# Reading the interface between a minibinder and ExbD

The target is the biopolymer transporter ExbD from Cytophagales. Its site combines a largely hydrophobic helix near the N terminus with strands that offer backbone hydrogen bonds and scattered charges.

Target sequence: MSHPYTHTRPELQTGSMADIAFLMLTFFLMTTQITNHIGLALVLPQPNNVLAAPVHKRNLFTVQVNAANRFLVNGEVRTELDGLREEIKIFVLNNGRDVTRSDNPEKAVVSLKADRGTTHRAYIYALDEIQAAYYELYAEQAGISAEAFRKLDLGRHADRVLYEKGRKGIPMNISIAEL

Starting minibinder, 64 residues: DDYSYYLVIYRGKRFLVDIKPELAAKMTDEQKQLVFFVAADALRRGNDARLRFLRSKGIIVQEI

Backbone model:
């Protein structure tokens, strides 16, 4: 006669743990819970594969585009993005000089947020300008023109060397939210 | 400084999670960890309903 198992609780798959976590988070967020929701967090399986650290606002450069094709650049309203490339390059290469700009290029993040109803043209224009700023940084570091950097063929060893030289220490940290 | 943005690494991918400052101020570290896990997983799986719920509560997640 086989022995029934009464306390088998195998470790949940990460997806199942996320579904359970969402239910608990939903309960927390929909109520005015007091100090006792610490107990709810302690019931959940620990998600060992999630690491997090705060990002200070000085390391974030924000561009928002609305349905009226207006731009909000770090809180300033604009109808065009003239000078944006230079502003981004200063932000990325700040290296702690100005306390309101990035600590270093590896921590710098450029966030593009498109509001509901934003046209494809306005969105692509903003994205293109942000990418162009990074390609100008890379070209300068590689010692070639931005046009030449964009045309590098990574199937060729010499071009890969230039590409890696241009990007060294300056990851293209662009964060995009489309709504 | 009131940090409203978090860099989250989940399953080899990087995410930027934004929590409304007034909400983040009320949360324990364990509850924030819950948010990071749920938000990153919802975006990775393309769970639009879950993402809309999180946004309605002041939580935005983006991939870097």
């Amino acid at each position: 006669m086989s022995h029934p198992y009464t306390h088998t609780r195998p470790e949940l798959q990460t997806g199942s743990m996320a579904d359970i976590a969402f239910l608990m988070l939903t309960f927390f967020l929909m109520t005015t819970q007091i100090t006792n929701h610490i107990g709810l967090a302690l019931v959940l399986p620990q998600p060992n594969n999630v690491l997090a650290a705060p990002v200070h606002k000085r390391n974030l450069f924000t561009v928002q585009v609305n349905a009226a094709n207006r731009f909000l650049v770090n809180g300033e309203v604009r109808t065009e993005l003239d000078g944006l490339r230079e502003e981004i390059k200063i932000f990325v290469l700040n290296n702690g000089r100005d306390v309101t700009r990035s600590d270093n290029p590896e921590k710098a993040v450029v966030s593009l947020k498109a509001d509901r109803g934003t046209t494809h043209r306005a969105y692509i224009y903003a994205l293109d300008e942000i990418q162009a700023a990074y390609y100008e940084l890379y070209a300068e570091q590689a010692g070639i023109s931005a046009e030449a950097f964009r045309k590098l063929d990574l199937g060729r060893h010499a071009d890969r060397v230039l590409y890696e030289k241009g990007r060294k220490g300056i990851p293209m940290n662009i964060s995009i939210a489309e709504l | 400084d009131d940090y409203s943005y978090y860099l989250v690494i989940y399953r080899g991918k990087r995410f930027l999670v934004d929590i409304k400052p007034e909400l983040a101020a009320k949360m324990t570290d364990e509850q924030k960890q819950l948010v990071f896990f749920v938000a990153a997983d919802a975006l990775r799986r393309g769970n639009d309903a879950r993402l809309r719920f999180l946004r309605s509560k002041g939580i935005i997640v983006q991939e870097i």

Every structure and binding effect described here is computed, and none is measured. Each candidate mutates the best binder so far, called the reference, and is compared with it.

## Tyr6→Gly

Tyr6, in the binder's first strand, rests against target Ala53 and Pro54. What happens when glycine replaces it?

Prediction: Computed binding is greatly reduced, and no reliable complex emerges. Glycine probably costs both the ring's contact and the strand's rigidity.

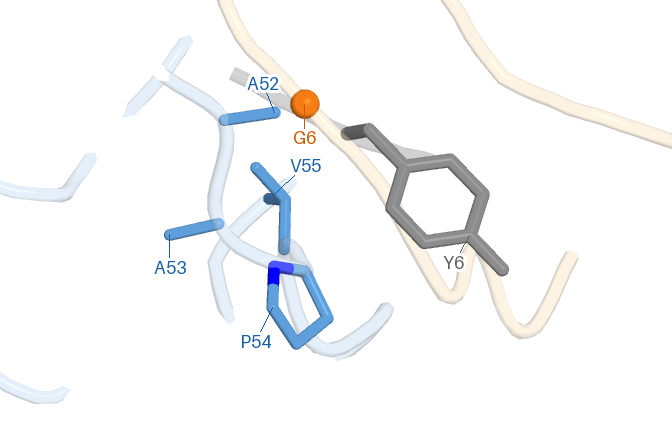
Tyr6→Gly laid onto the reference pose near target Ala53 and Pro54, with old side chain gray, new orange and target residues blue. Here and below, any dashes link polar atoms that lie close in one sampled model; the description keeps to bonds found in a majority of the models.

## Tyr6→Trp

How does tryptophan compare with that tyrosine against target Ala53 and Pro54?

Prediction: This candidate is predicted to bind more tightly and becomes the reference. Trp6 meets the same residues, and its broader ring plausibly covers them better. Binder Leu34 also reaches target Met24.

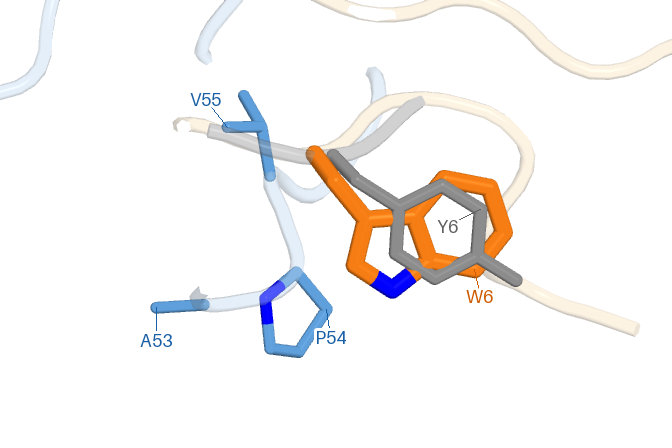
Tyr6→Trp beside target Ala53, Pro54 and Val55.

## Tyr3→Arg + Arg14→Gln + Asp18→Lys + Glu30→Arg

Binder Tyr3 lies along target Pro54 to His56, Arg14 hydrogen-bonds to target Asn173, Asp18 pairs with target Lys113, and Glu30 grazes target Leu44. What does rearranging these charges do?

Prediction: The set is computed to be strongly unfavorable, with no dependable binding geometry. Repulsion between Lys18 and target Lys113 is one possible cause, though no mutation is isolated.

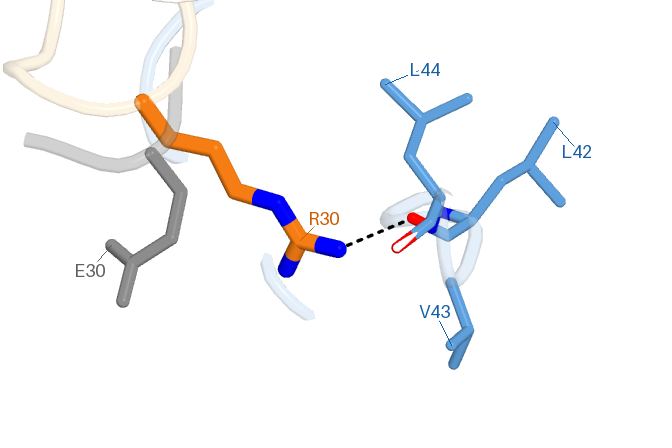
Glu30→Arg near target Leu42, Val43 and Leu44.

## Asp48→Arg

Asp48, in the binder's third helix, has no lasting target contact. Does reversing its charge matter?

Prediction: Predicted binding is essentially unchanged. Arginine finds no partner either, and Asp48 stays.

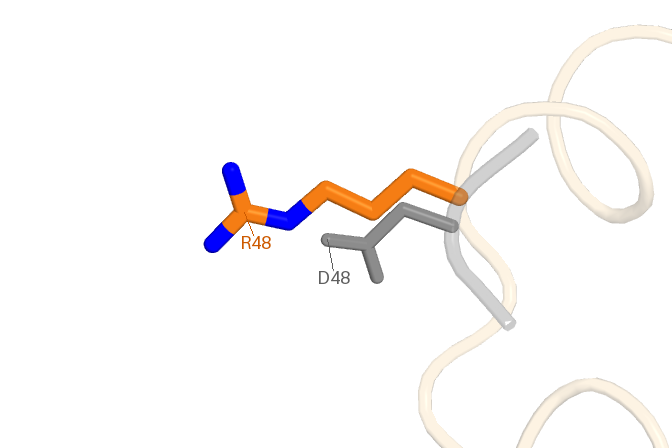
Asp48→Arg, with no target residue close enough to draw.

## Ile9→Thr + Gln62→Glu + Glu63→Lys + Ile64→Gln

Binder Ile9 pairs its backbone with target Leu51. At the binder's C terminus, Gln62 hydrogen-bonds to target Ser175, Glu63 skims that strand, and Ile64 meets target Val109 and Asn173. How do these four mutations fare?

Prediction: Predicted binding is improved, and all four enter the reference. Thr9 keeps the backbone bond, while Glu62 gains a salt bridge to target Lys113 and a hydrogen bond to target Ser111. Lys63 pairs its backbone with target Ile176, and Gln64 hydrogen-bonds to target Ser175. This polar network probably helps, but the credit belongs to the group.

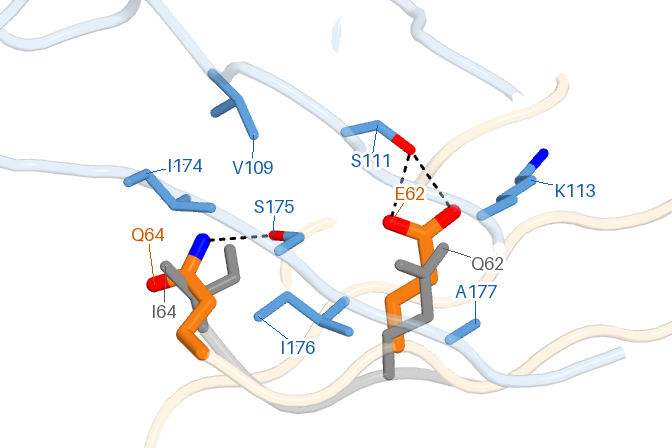
Gln62→Glu + Ile64→Gln near target Ser111, Lys113 and Ser175.

## Gln33→Asn

Gln33, in the binder's second helix, hydrogen-bonds to the backbone of target Val50. What follows from shortening it?

Prediction: Computed binding stays about level, and the reference stands. Asn33 loses the bond, which therefore seems to contribute little.

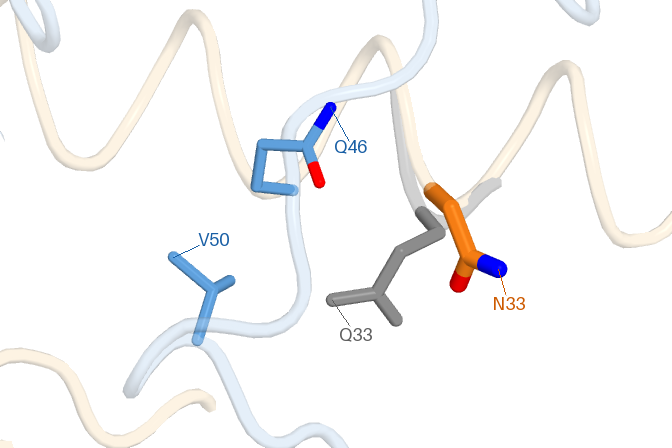
Gln33→Asn near target Gln46 and Val50.

## Leu23→Phe + Met27→Lys + Leu34→Ile + Phe36→Tyr

Binder Leu23, Met27 and Phe36 touch target Leu29, Phe28 and Ala52, respectively. Leu34 sits among target Ala21, Met24, Leu25 and Leu44. What if all four change?

Prediction: The candidate is predicted to bind far more weakly and cannot be placed reliably. Lysine beside a hydrophobic surface, or added bulk, may be responsible.

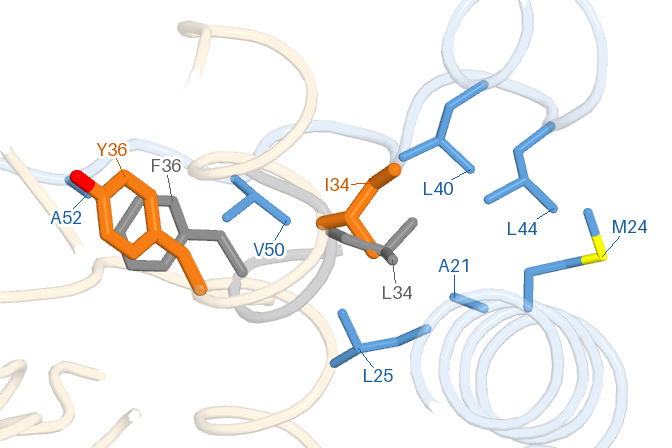
Leu34→Ile + Phe36→Tyr among target Ala21, Leu25, Leu44 and Ala52.

## Arg11→Gln

Arg11, in a binder loop, only brushes target Asn49. What does a neutral side chain do here?

Prediction: Modelled binding hardly moves, so Arg11 stays. Glutamine makes the same glancing contact, suggesting the charge matters little.

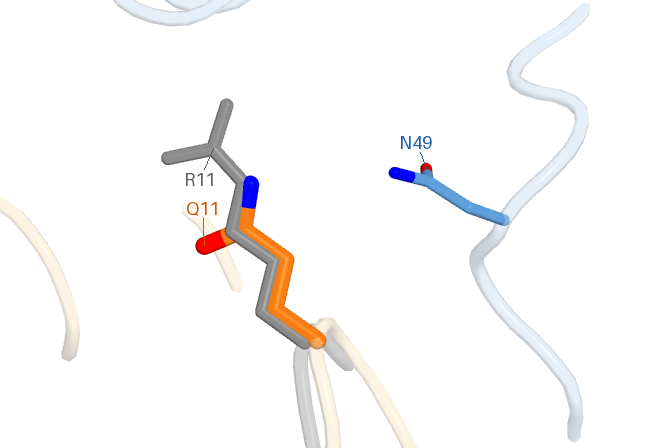
Arg11→Gln beside target Asn49.

## Ser4→Asp + Gln33→Asn

Ser4, in the binder's first strand, has no regular partner, while Gln33 bonds to target Val50. What do these mutations do together?

Prediction: The pair is computed to be favorable and joins the reference. Asp4 lightly contacts target Lys57, which gains a salt bridge to binder Asp2, while binder Tyr3 and Asn33 give up earlier contacts. Since Asn33 alone is neutral, Asp4 is the likely contributor, perhaps through added negative charge near the lysine.

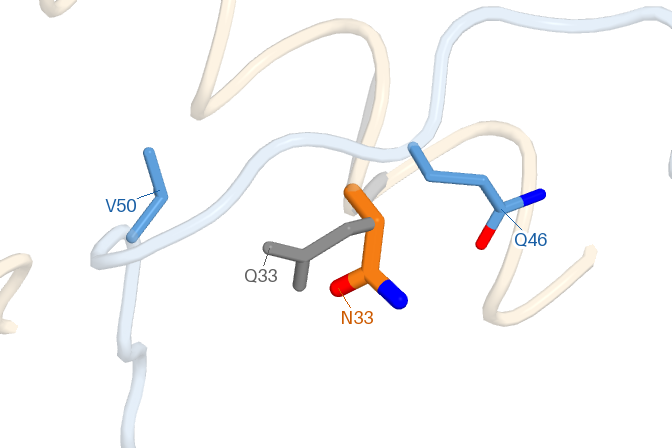
Gln33→Asn with target Gln46 and Val50.

## Leu7→Ile + Tyr10→Phe

Binder Leu7 pairs its backbone with target Ala53, and Tyr10 leans on target Asn49 and Val50. Do conservative swaps register?

Prediction: Predicted binding is about the same, and neither is kept. These contacts persist, and Ile7 adds packing against target Ala53 and Val55. The tyrosine hydroxyl appears dispensable.

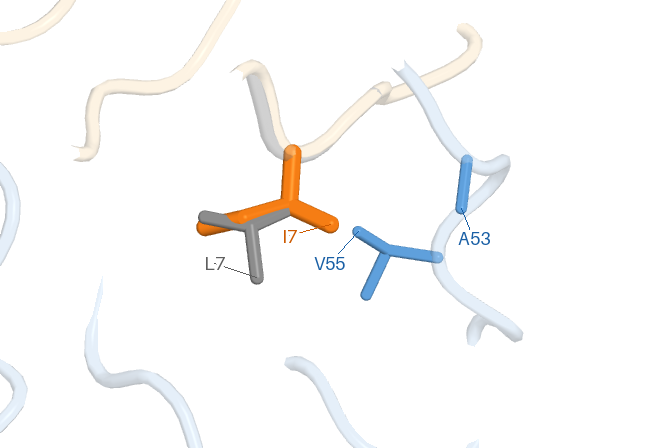
Leu7→Ile beside target Ala53 and Val55.

## Arg11→Val + Thr28→Ser + Glu30→Val + Leu34→Ile

Binder Arg11 now touches target Pro10 and forms a salt bridge with target Glu11. Thr28 and Glu30 graze target Asn36, and Leu34 meets target Ala21, Leu25 and Leu44. What comes of replacing them?

Prediction: The set is computed to be roughly neutral and is not adopted. The salt bridge and Asn36 contacts vanish, so they seem peripheral. Ile34 retains target Ala21 and Leu44, suggesting it does not alone explain the earlier large loss.

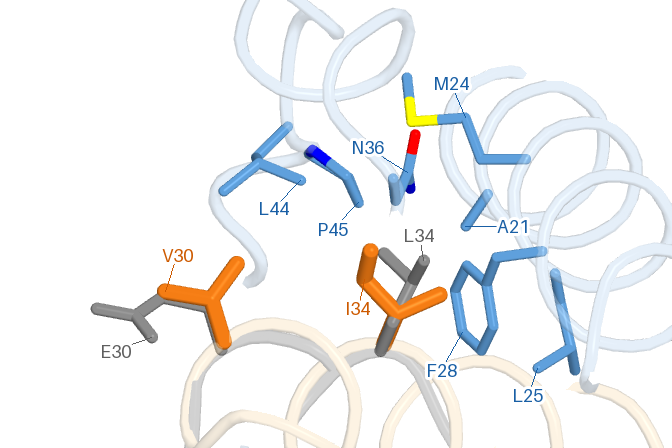
Leu34→Ile + Glu30→Val near target Ala21, Leu25, Asn36 and Leu44.

## Trp6→Tyr + Thr9→Ile + Arg11→Lys + Gln64→Ile

Binder Trp6 covers target Ala53 and Pro54, while Thr9, Arg11 and Gln64 engage target Leu51, Glu11 and Ser175, respectively. How do three reversions and a lysine compare?

Prediction: Predicted binding is reduced. Lys11 trades the salt bridge for contact with target Thr14, while the others keep similar partners. The smaller ring at position 6 probably contributes, given the earlier single mutation.

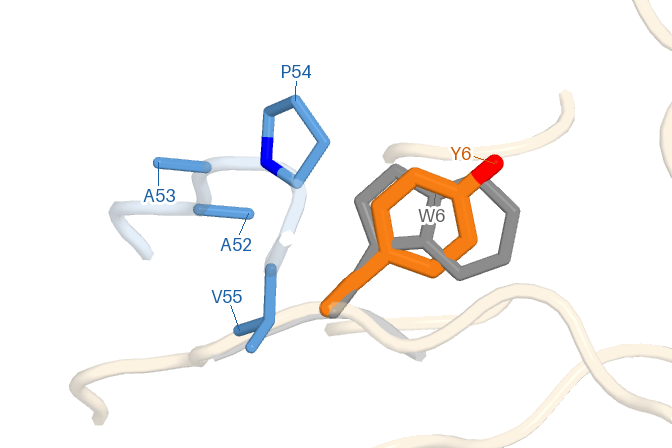
Trp6→Tyr beside target Ala53 and Pro54.

## Arg11→Tyr + Phe36→Trp

Binder Arg11 pairs with target Glu11, and Phe36 touches target Ala52. What do two large aromatics bring?

Prediction: This candidate is predicted to bind more weakly. Tyr11 gains a backbone bond to target Asn49 and Trp36 reaches target Val50, but the salt bridges to target Glu11 and Lys57 disappear. Losing Arg11 is tolerated elsewhere, so the bulk may be shifting the fit.

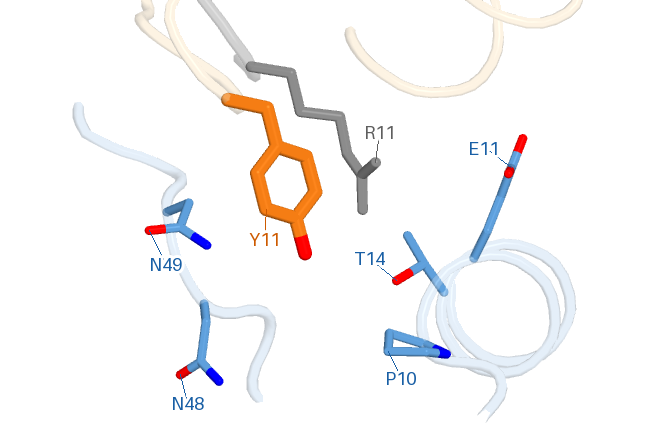
Arg11→Tyr near target Pro10, Glu11 and Asn49.

## Glu62→Asn + Gln64→Val

Binder Glu62 bonds with target Ser111, Lys113 and Ser175, and Gln64 rests on that last serine. How do asparagine and valine serve?

Prediction: The pair is computed to be unfavorable. Asn62 exchanges those bonds for one to the backbone of target Ala177, and Val64 touches target Asn173 and Ser175. The lost glutamate network is a plausible cause, though valine may share responsibility.

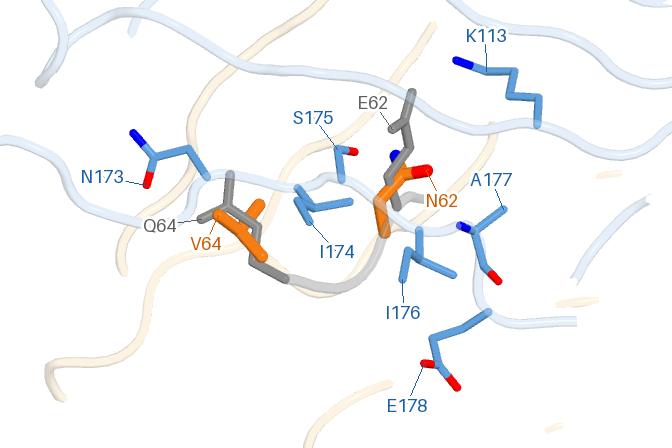
Glu62→Asn + Gln64→Val near target Lys113, Ser175 and Ala177.

## Leu54→Val

Leu54, in the binder's third helix, scarcely reaches target Leu25. What happens with valine?

Prediction: Predicted binding is sharply reduced. Val54 keeps the faint contact, so its own interactions do not explain this. Contacts with target Met17, Val55 and Lys57 disappear elsewhere, hinting that the shorter, β-branched residue disturbs the binder's fold.

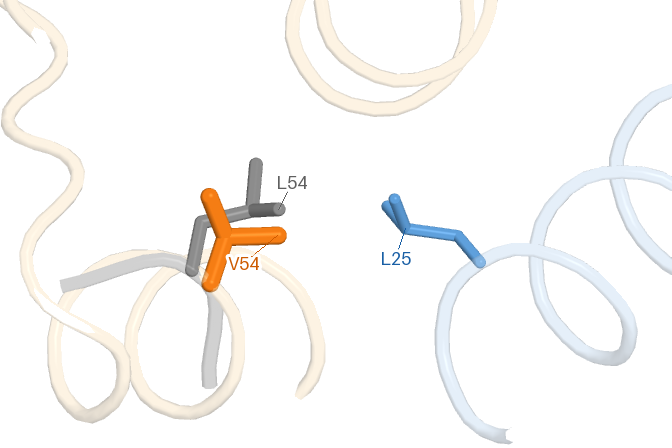
Leu54→Val near target Leu25.

## Val38→Ala

Val38, in the binder's second helix, nestles against target Ala21, Phe22 and Leu25. What does trimming it do?

Prediction: Computed binding is largely unchanged, and Val38 stays. Alanine retains only target Phe22, which binder Leu54 now also touches, perhaps in compensation.

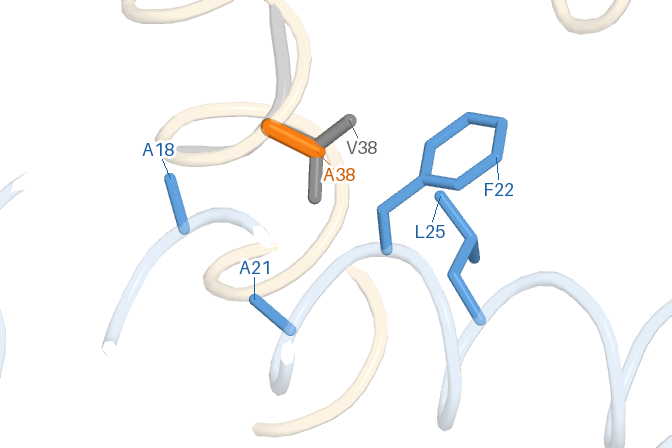
Val38→Ala facing target Ala21, Phe22 and Leu25.

## Val35→Ala

One turn away, binder Val35 contacts target Leu25. How does alanine fare there?

Prediction: No clear change in binding is predicted, and the reference stands. Ala35 still reaches that leucine, so a methyl group apparently suffices.

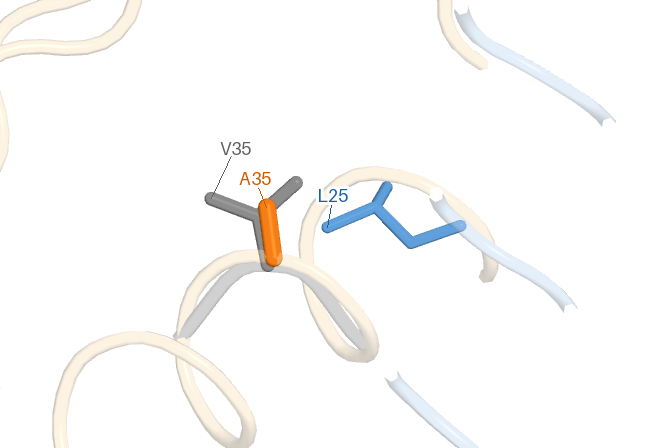
Val35→Ala beside target Leu25.

## The resulting design and what ExbD favors

The best design carries Ser4→Asp + Tyr6→Trp + Ile9→Thr + Gln33→Asn + Gln62→Glu + Glu63→Lys + Ile64→Gln. It is predicted to bind far more tightly than the start, with a confidently modelled interface.

Final sequence: DDYDYWLVTYRGKRFLVDIKPELAAKMTDEQKNLVFFVAADALRRGNDARLRFLRSKGIIVEKQ

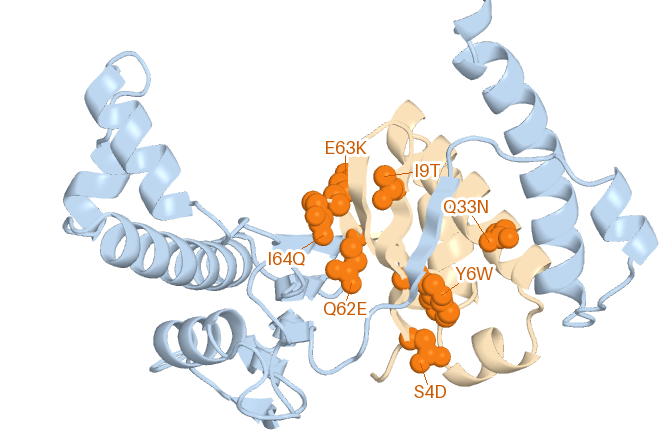
The final complex, with target pale blue, binder pale orange and side chains that differ from the start as orange spheres.

The predictions favor backbone pairing from binder positions 5, 7 and 9 to target Val55, Ala53 and Leu51, with a large aromatic at position 6 over target Pro54. They also favor acidic residues near the target's lysines, Asp2 and Asp4 by Lys57 and Asp18 and Glu62 by Lys113, plus a polar residue at 64, although this evidence comes from combined mutations.

Binder Leu34, Phe37, Val38 and Phe53 cover the target helix with hydrophobic side chains, and alanine is tolerated singly at 35 or 38. The predictions argue against glycine at 6 and valine at 54. Less certainly, they disfavor positive charge at 18 or 27 and larger rings at 36.